# Side-chain swaps in a nanobody against 6-carboxy-5,6,7,8-tetrahydropterin synthase

Target, the synthase from Bdellovibrionota (possibly one domain of it): MSEFKGFFRIQIRKEALKFSSAHMTVFADGTKENLHGHNYRTVVKLEFERFSLAEMLPFADLKAEMRKICAEWDEKVLLPAECPLLKLSSAANDASVDFELCGKRYVLPKDEVVFLPVDNVTTETLAKLFAERMAAALSRSALERAKVRSLEATVEEMLGQGASYVVAL

Starting nanobody: QVQLVESGGGLVQAGGSLRLSCVVSGSVSSILFMGWYRQAPGKQRELVAAIFGSGRIHYVDSVKGRFTISKDNAKKTVYLQMNSLKPEDTADYFCNLLSNDGRARNVWGQGTQVTVSS

Structure prediction before any mutation:
Amino acid sequence: MSEFKGFFRIQIRKEALKFSSAHMTVFADGTKENLHGHNYRTVVKLEFERFSLAEMLPFADLKAEMRKICAEWDEKVLLPAECPLLKLSSAANDASVDFELCGKRYVLPKDEVVFLPVDNVTTETLAKLFAERMAAALSRSALERAKVRSLEATVEEMLGQGASYVVAL
Amino acid sequence: QVQLVESGGGLVQAGGSLRLSCVVSGSVSSILFMGWYRQAPGKQRELVAAIFGSGRIHYVDSVKGRFTISKDNAKKTVYLQMNSLKPEDTADYFCNLLSNDGRARNVWGQGTQVTVSS
């Protein structure tokens, strides 16, 4: 009779799985931070019940997807597409994005901006979006074979300061 | 090339109703936002209603309970049903689409005028 119930956890934390982005946190009173940036680091953890063969957990696919997300966000200004205080301008210029956030106007090159499907760009919302994209990208058959219980993504804006989001699977 | 064409504006008595339509033409994917803005004379353009890519809907407080945003994906059309109209709803109404299909796209229609007489 087993006296313990347990599960496995793996962690992917690599120097190259990082991104440098600029953002502005929006506050409840309708104000915001000034535009500034962080060197973000990412960690992904999977919790699972069955260890079959190492090749049945797609580590290379996990790292590839993490690398893809980091590359998409790297050297970009991240903007909250679902923020009600984000007002887009009818600029005639196809090469730039002209917008107001919390009443302040910005004009940036289009290829330096990424709009995220979040209402605020914070470590919490970045972690959530990262975790959800990771979970959606993984093979459903691989997840089922290993009985994966959860996927956690962590986004750190500095050592010791970040947020985690857990997707139940 | 993505284009937005608004229609349905006009003159209406206070308390009346109008339905605005915005037809999306061209190929677009990864839509983050579709919505309506308005601009009254001498005022800044303001968001009125939005459907986000998540499916979440947002209204500015002054129109909650009176306006309804909806979409018809088959017709590639976004609607704004405006009921219980007030003179302060008088403005140019603009459809807006934000997408991220390889790079950010911010597309505006040319607007449709709504005038609410007292």
């Amino acid at each position: 009779m087993s006296e313990f119930k347990g599960f496995f956890r793996i962690q992917i934390r690599k120097e190259a799985l990082k991104f440098s982005s600029a953002h502005m946190t929006v506050f409840a009173d309708g104000t915001k931070e000034n535009l500034h940036g962080h060197n973000y680091r990412t960690v992904v953890k999977l919790e699972f019940e069955r260890f079959s063969l190492a090749e049945m957990l797609p580590f290379a696919d996990l790292k590839a997807e993490m690398r893809k997300i980091c590359a998409e966000w790297d050297e970009k200004v991240l903007l909250p597409a679902e923020c009600p205080l984000l007002k887009l301008s009818s600029a005639a210029n196809d090469a730039s994005v002209d917008f107001e956030l919390c009443g302040k106007r910005y004009v940036l090159p289009k290829d330096e901006v990424v709009f995220l499907p979040v209402d605020n760009v914070t470590t919490e919302t970045l972690a959530k979006l990262f975790a959800e994209r990771m979970a959606a990208a993984l093979s459903r058959s691989a997840l089922e074979r290993a009985k994966v219980r959860s996927l956690e993504a962590t986004v750190e804006e500095m050592l010791g300061q970040g947020a985690s989001y857990v997707v139940a699977l | 090339q993505v284009q937005l064409v608004e229609s349905g504006g006009g003159l209406v008595q206070a308390g009346g109703s109008l339905r605005l339509s915005c037809v999306v033409s061209g190929s677009v994917s990864s839509i983050l936002f579709m919505g309506w803005y308005r601009q009254a004379p001498g005022k800044q353009r303001e968001l009125v209603a939005a459907i986000f890519g998540s499916g979440r809907i947002h209204y500015v407080d002054s129109v909650k309970g009176r306006f309804t945003i909806s979409k018809d994906n088959a017709k590639k059309t976004v609607y704004l049903q405006m009921n219980s109209l007030k003179p302060e709803d008088t403005a140019d109404y603009f459809c807006n689409l934000l997408s991220n299909d390889g790079r950010a796209r911010n597309v505006w229609g040319q607007g449709t005028q709504v005038t609410v007489s007292s």

The site spans a target loop (A81–P84), strand residues including K87, L88, V97 and F115, and nearby S89, S90, D94, K110 and P117. All structures and effects on binding are computed, not measured. Numbering is sequential along each chain and follows no antibody scheme. Each round modifies the incumbent, the best design so far, and is compared with it.

## The binder loops around target E82 and F115

Round 1. F52→Y in CDR2 is predicted to make the nanobody bind far better. Both rings lie against target A81 and E82, and binder Y37 gains a hydrogen bond to the target L88 backbone. The added hydroxyl may suit this polar loop, but it has no identified partner, so the contacts do not fully explain the gain. Y52 is carried forward.

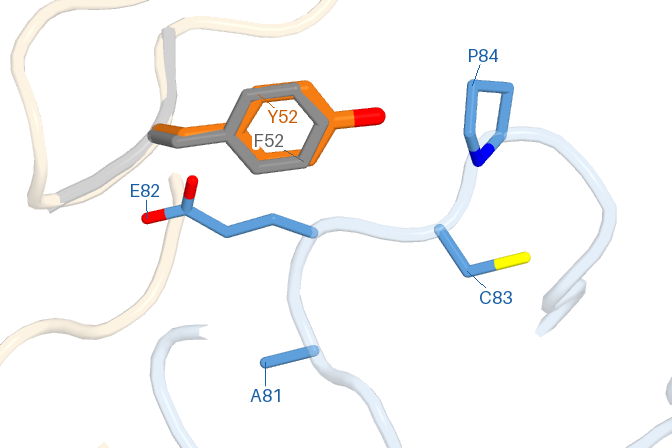
F52→Y beside target A81, E82, C83 and P84, with the old side chain gray, the new one orange and target residues blue. Throughout, dashed lines are the polar contacts of just the one model drawn; some don't hold up in repeat predictions, and the text doesn't count them.

Round 2. The L98→I swap in CDR3 seems to hurt predicted binding and is dropped. Isoleucine meets target L88 and F115 as leucine does. Binder N100 gains a hydrogen bond to the target F115 backbone, but binder Y37 loses its bond to L88. Branching nearer the backbone may fit this hydrophobic patch less well.

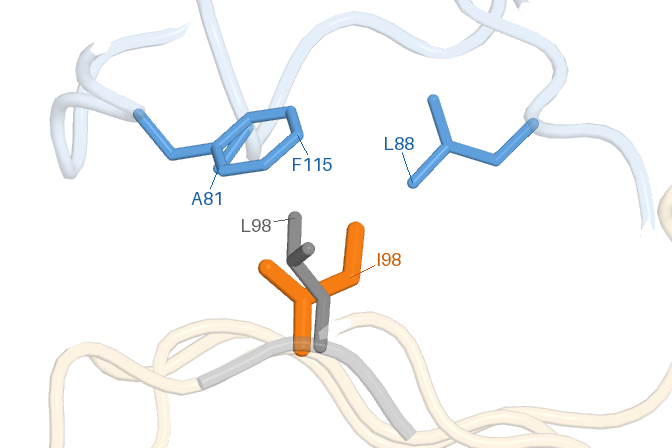
L98→I with target A81, L88 and F115.

Round 3. S54→K in CDR2 brings a large predicted impairment. Serine hydrogen-bonds to target E82 through both side chain and backbone. Lysine gives this up, bonds to the target P117 backbone instead, and approaches the like charge of target K128. Lost bonding and repulsion plausibly both contribute, and S54 stays.

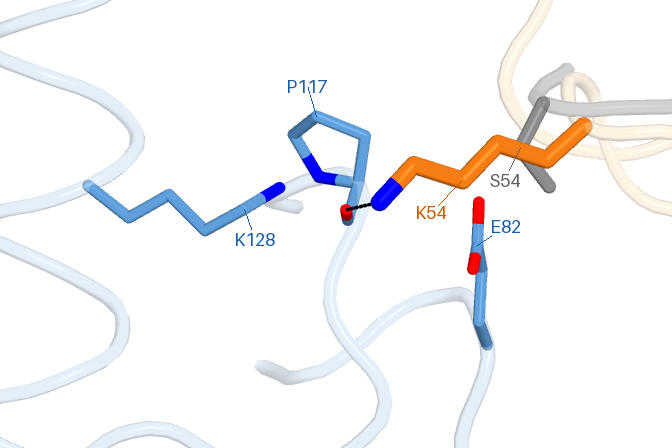
S54→K with target E82, P117 and K128.

Round 4. N100→K in CDR3 makes modelled binding far worse and is discarded. Asparagine only grazes target F115, yet the lysine variant cannot be placed reliably on the target. The contacts leave the cause unexplained.

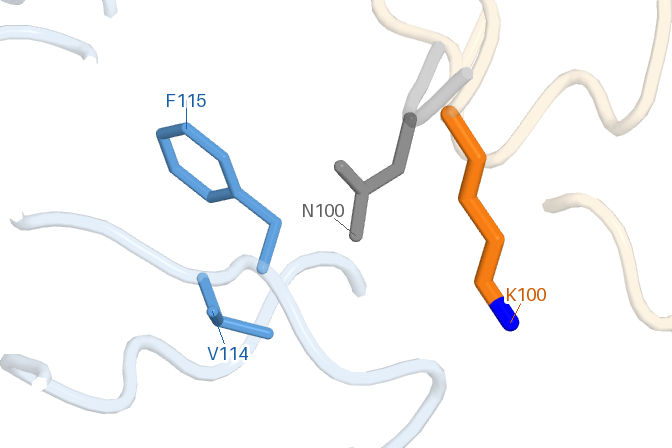
N100→K, overlaid on the earlier design's pose, near target V114 and F115.

Round 5. The L32→I swap in CDR1 seems to hurt predicted binding severely. Leucine rests against target A81, F115 and P117, whereas the isoleucine variant has no dependable binding geometry. The two are isomers, which suggests that shape matters here as well as hydrophobicity. L32 remains.

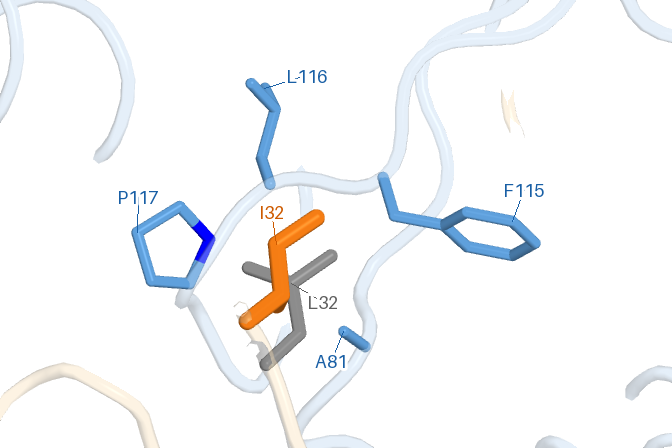
L32→I with target A81, F115, L116 and P117.

Round 6. G53→A/S54→Y in CDR2 gives a large computed impairment and is not kept. In the incumbent, glycine brushes target E82 and serine hydrogen-bonds to it. The variant's placement is uncertain. Added bulk may crowd the turn, but neither swap can be blamed individually.

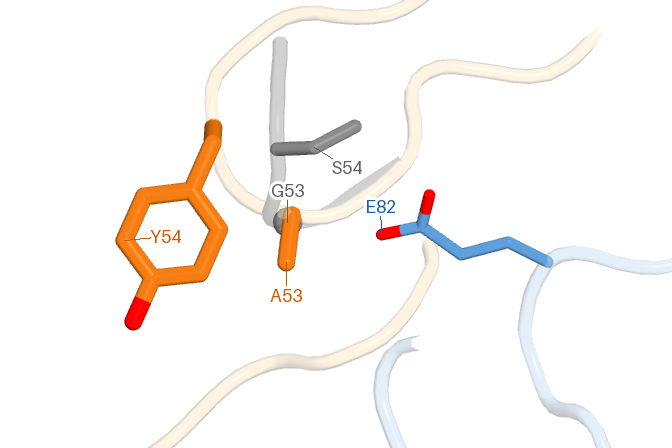
G53→A/S54→Y, overlaid on the earlier design's pose, beside target E82.

## The surface between target A81, L88 and F115

Round 7. F33→Q in CDR1 is expected to make the nanobody bind better. Phenylalanine makes only marginal contact with target A81, while glutamine hydrogen-bonds to its backbone. Binder L98 also reaches A81, and binder N100 bonds to the target F115 backbone. An amide apparently makes better use of this polar backbone than a ring does. Q33 joins the incumbent.

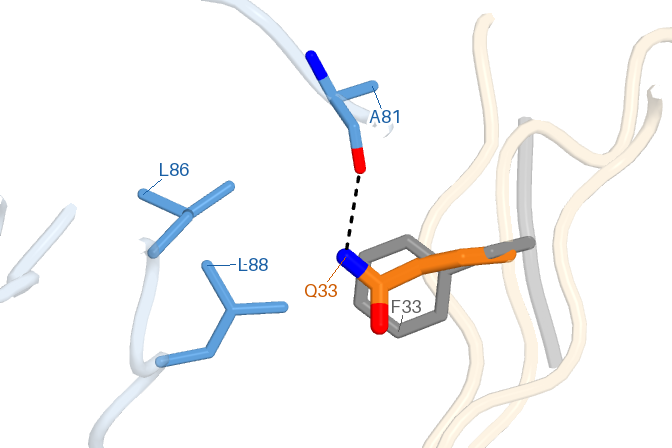
F33→Q with target A81, L86 and L88.

Round 8. The A104→Q swap in CDR3 seems to leave predicted binding about the same. Alanine contacts only target F115. Glutamine adds contact with V114 and a hydrogen bond to the F115 backbone, and its own backbone bonds to target K110. Binder L98 loses A81 and binder N100 loses its F115 bond, which may offset these gains. The incumbent stands.

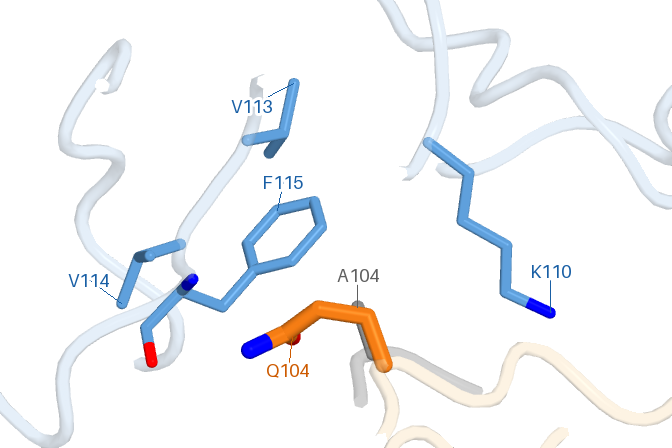
A104→Q with target K110, V113, V114 and F115.

Round 9. Y52→N/L98→Y produces a large predicted impairment and is set aside. The pose shifts: binder N52 trades contact with target E82 for hydrogen bonds to the C83, P84 and L86 backbone, and binder Y98 keeps L88 but loses A81 and F115. Binder L32 and Q33 move from A81 to L88, with L32 also leaving P117. The new contacts apparently do not compensate, though the swaps cannot be separated.

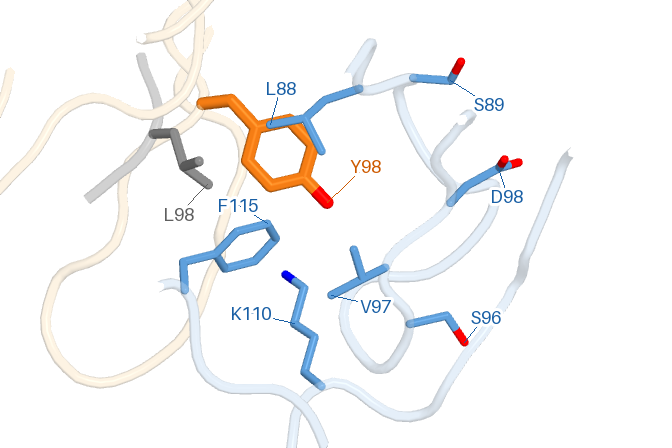
L98→Y with target L88, S89, S96, V97, D98, K110 and F115.

Round 10. L98→I, now alongside Q33, again makes modelled binding worse. Isoleucine retains target L88 and F115 but misses A81. Binder Y52 picks up A81, while the binder R45 backbone loses its hydrogen bond to target K87. The repeated result supports a preference for leucine's shape, and L98 stays.

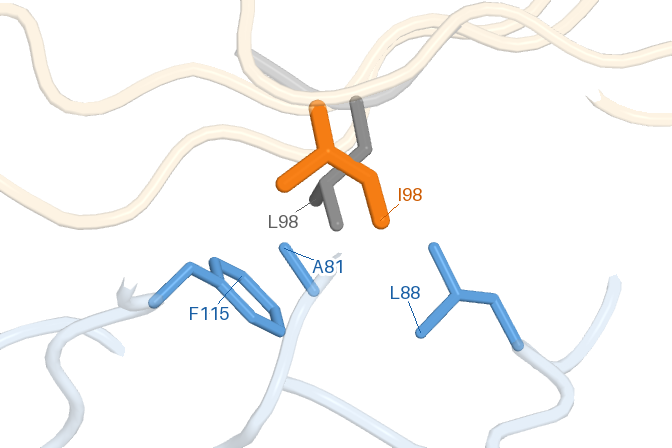
L98→I in the Q33 design, with target A81, L88 and F115.

## CDR3 along target V97, K110 and S89

Round 11. The A104→F swap seems to hurt predicted binding and is dropped. The ring extends beyond target F115 to V97 and K110. However, binder L98 loses A81, binder N100 loses its F115 bond, and binder N106 loses contact with L88. The ring may cost its neighbors more than it contributes.

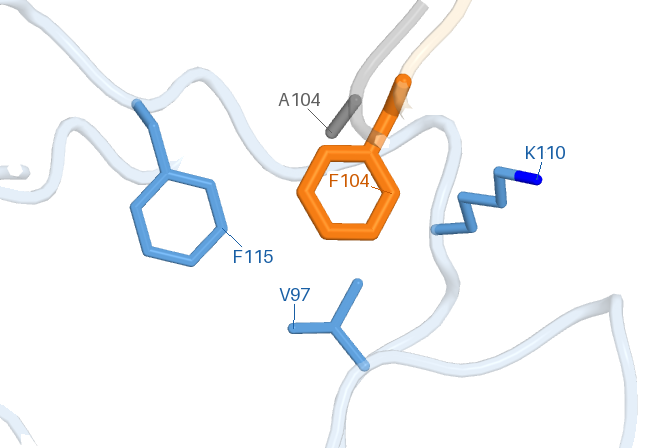
A104→F with target V97, K110 and F115.

Round 12. A104→L/R105→E yields a predicted improvement, and both swaps are carried forward. Leucine reaches target V97, K110 and F115, and its backbone hydrogen-bonds to K110. Binder position 105, previously without a stable contact, now puts a negative charge near target D94. Binder R103 forms a salt bridge with D94 while nearing the positive K110, and binder Y37 gains contact with target K87.

The contacts lost with phenylalanine are lost here too, so those losses alone cannot explain round 11. Leucine's fit or the altered loop charge could account for the gain, but neither swap is tested alone.

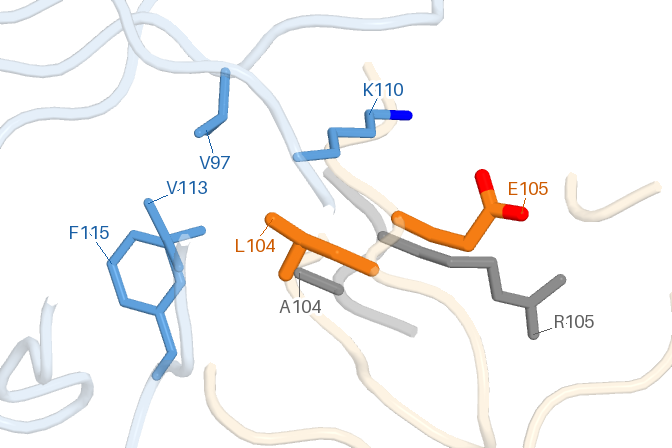
A104→L/R105→E with target V97, K110, V113 and F115.

Round 13. L32→Y/N106→F is predicted to make the nanobody bind far worse and is discarded. Binder Y32 keeps target A81 and F115 but loses P117. Binder F106 replaces asparagine's hydrogen bond to the target S89 backbone with nonpolar contact to L88. Binder Q33 loses its A81 bond, and binder Y37 and R45 lose their K87 contacts. Either ring could be responsible for this widespread disruption.

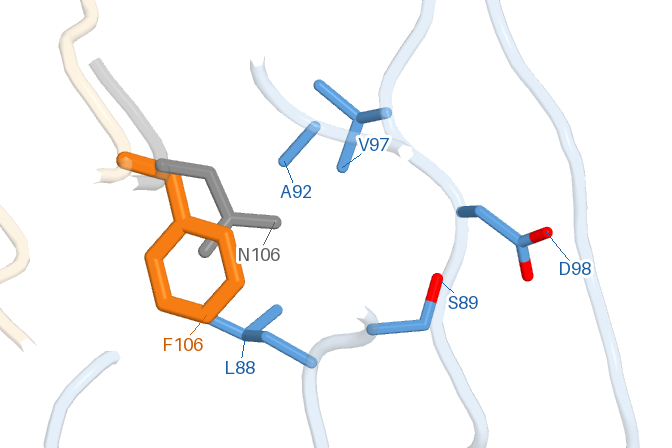
N106→F with target L88, S89, A92, V97 and D98.

## The rim at target E82, P84 and D94

Round 14. The S54→N/N106→L change seems to hurt predicted binding and is not retained. Binder N54 still hydrogen-bonds to target E82, but no longer through its backbone, and binder L106 exchanges the S89 bond for contact with L88. Binder Y52 gains A81, while binder R56 loses its hydrogen bond and salt bridge to E82, and binder R103 its bridge to D94. These polar losses probably matter, though neither swap is isolated.

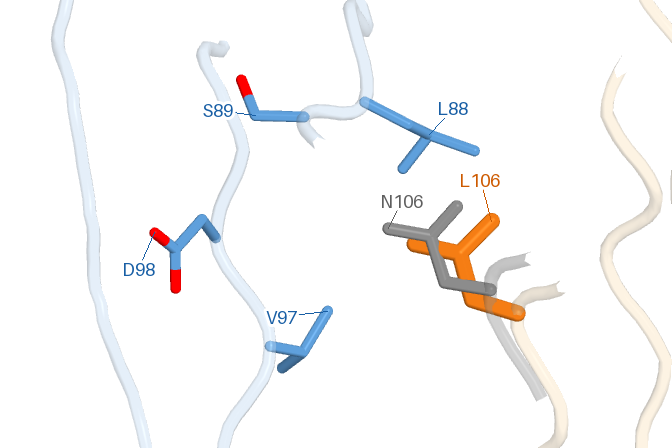
N106→L with target L88, S89, V97 and D98.

Round 15. R103→K in CDR3 is a probable wash for modelled binding, so arginine stays. Lysine has no lasting target contact, which removes the D94 salt bridge but also the like-charge approach to K110. Binder E105 no longer lies near D94, and binder R56 trades its bond to the E82 backbone for a salt bridge with target D119. These changes may roughly cancel.

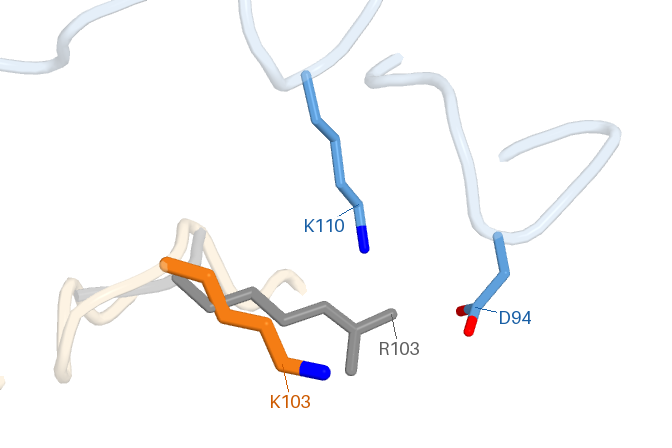
R103→K with target D94 and K110.

Round 16. H58→M in CDR2 leaves predicted binding essentially unchanged. Both side chains rest against target P84, suggesting that this contact needs a surface to meet the proline ring but not histidine's particular chemistry. H58 is kept.

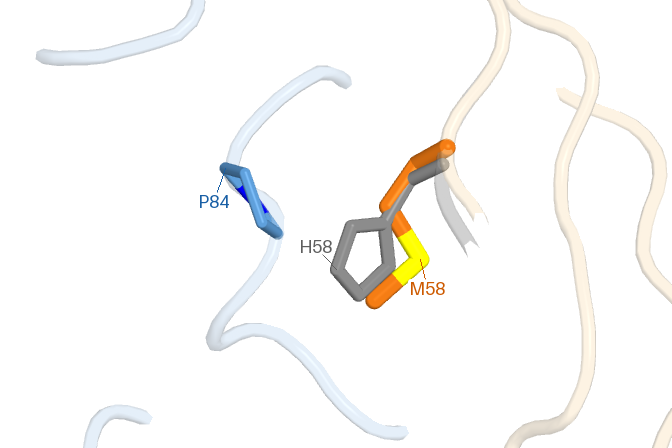
H58→M with target P84.

## The complete interface

The best design is that of round 12, carrying F33→Q/F52→Y/A104→L/R105→E. It is predicted to bind far better than the starting nanobody, and its interface is modelled with confidence.

Final sequence: QVQLVESGGGLVQAGGSLRLSCVVSGSVSSILQMGWYRQAPGKQRELVAAIYGSGRIHYVDSVKGRFTISKDNAKKTVYLQMNSLKPEDTADYFCNLLSNDGRLENVWGQGTQVTVSS

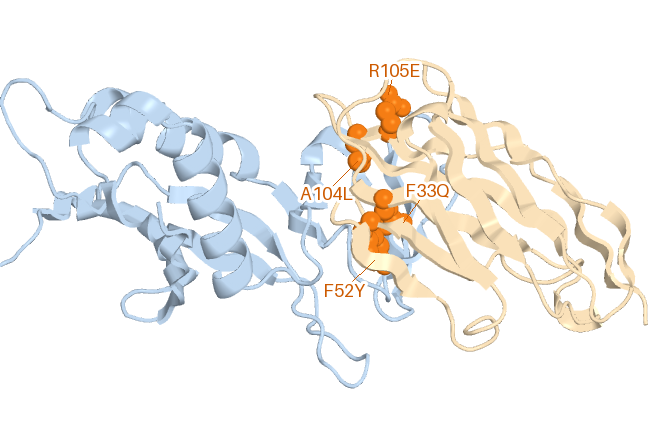
The whole final complex, with the target pale blue, the binder pale orange and side chains that differ from the start as orange spheres.

The predictions favor aliphatic side chains of the right shape against target A81, L88, F115 and P117, supplied by binder L32 and L98. Isoleucine is disfavored at both positions. Leucine at binder 104 extends this coverage to target V97 and K110, although its benefit is seen only together with E105.

At the target A81–E82 loop, the predictions favor tyrosine at binder 52, glutamine at 33 to bond with the backbone, and small G53 and S54 next to the R56 salt bridge. Along target K87–S90, the design retains binder N106 and the framework residues Y37, R45 and W108, the last three never varied. Binder 58 tolerates methionine and 103 tolerates lysine.

The swaps to avoid are lysine at binder 54 or 100 and phenylalanine at 104. Tyrosine at 32 or 98 and hydrophobic replacements for N106 also fare poorly in the predictions, though only in paired swaps.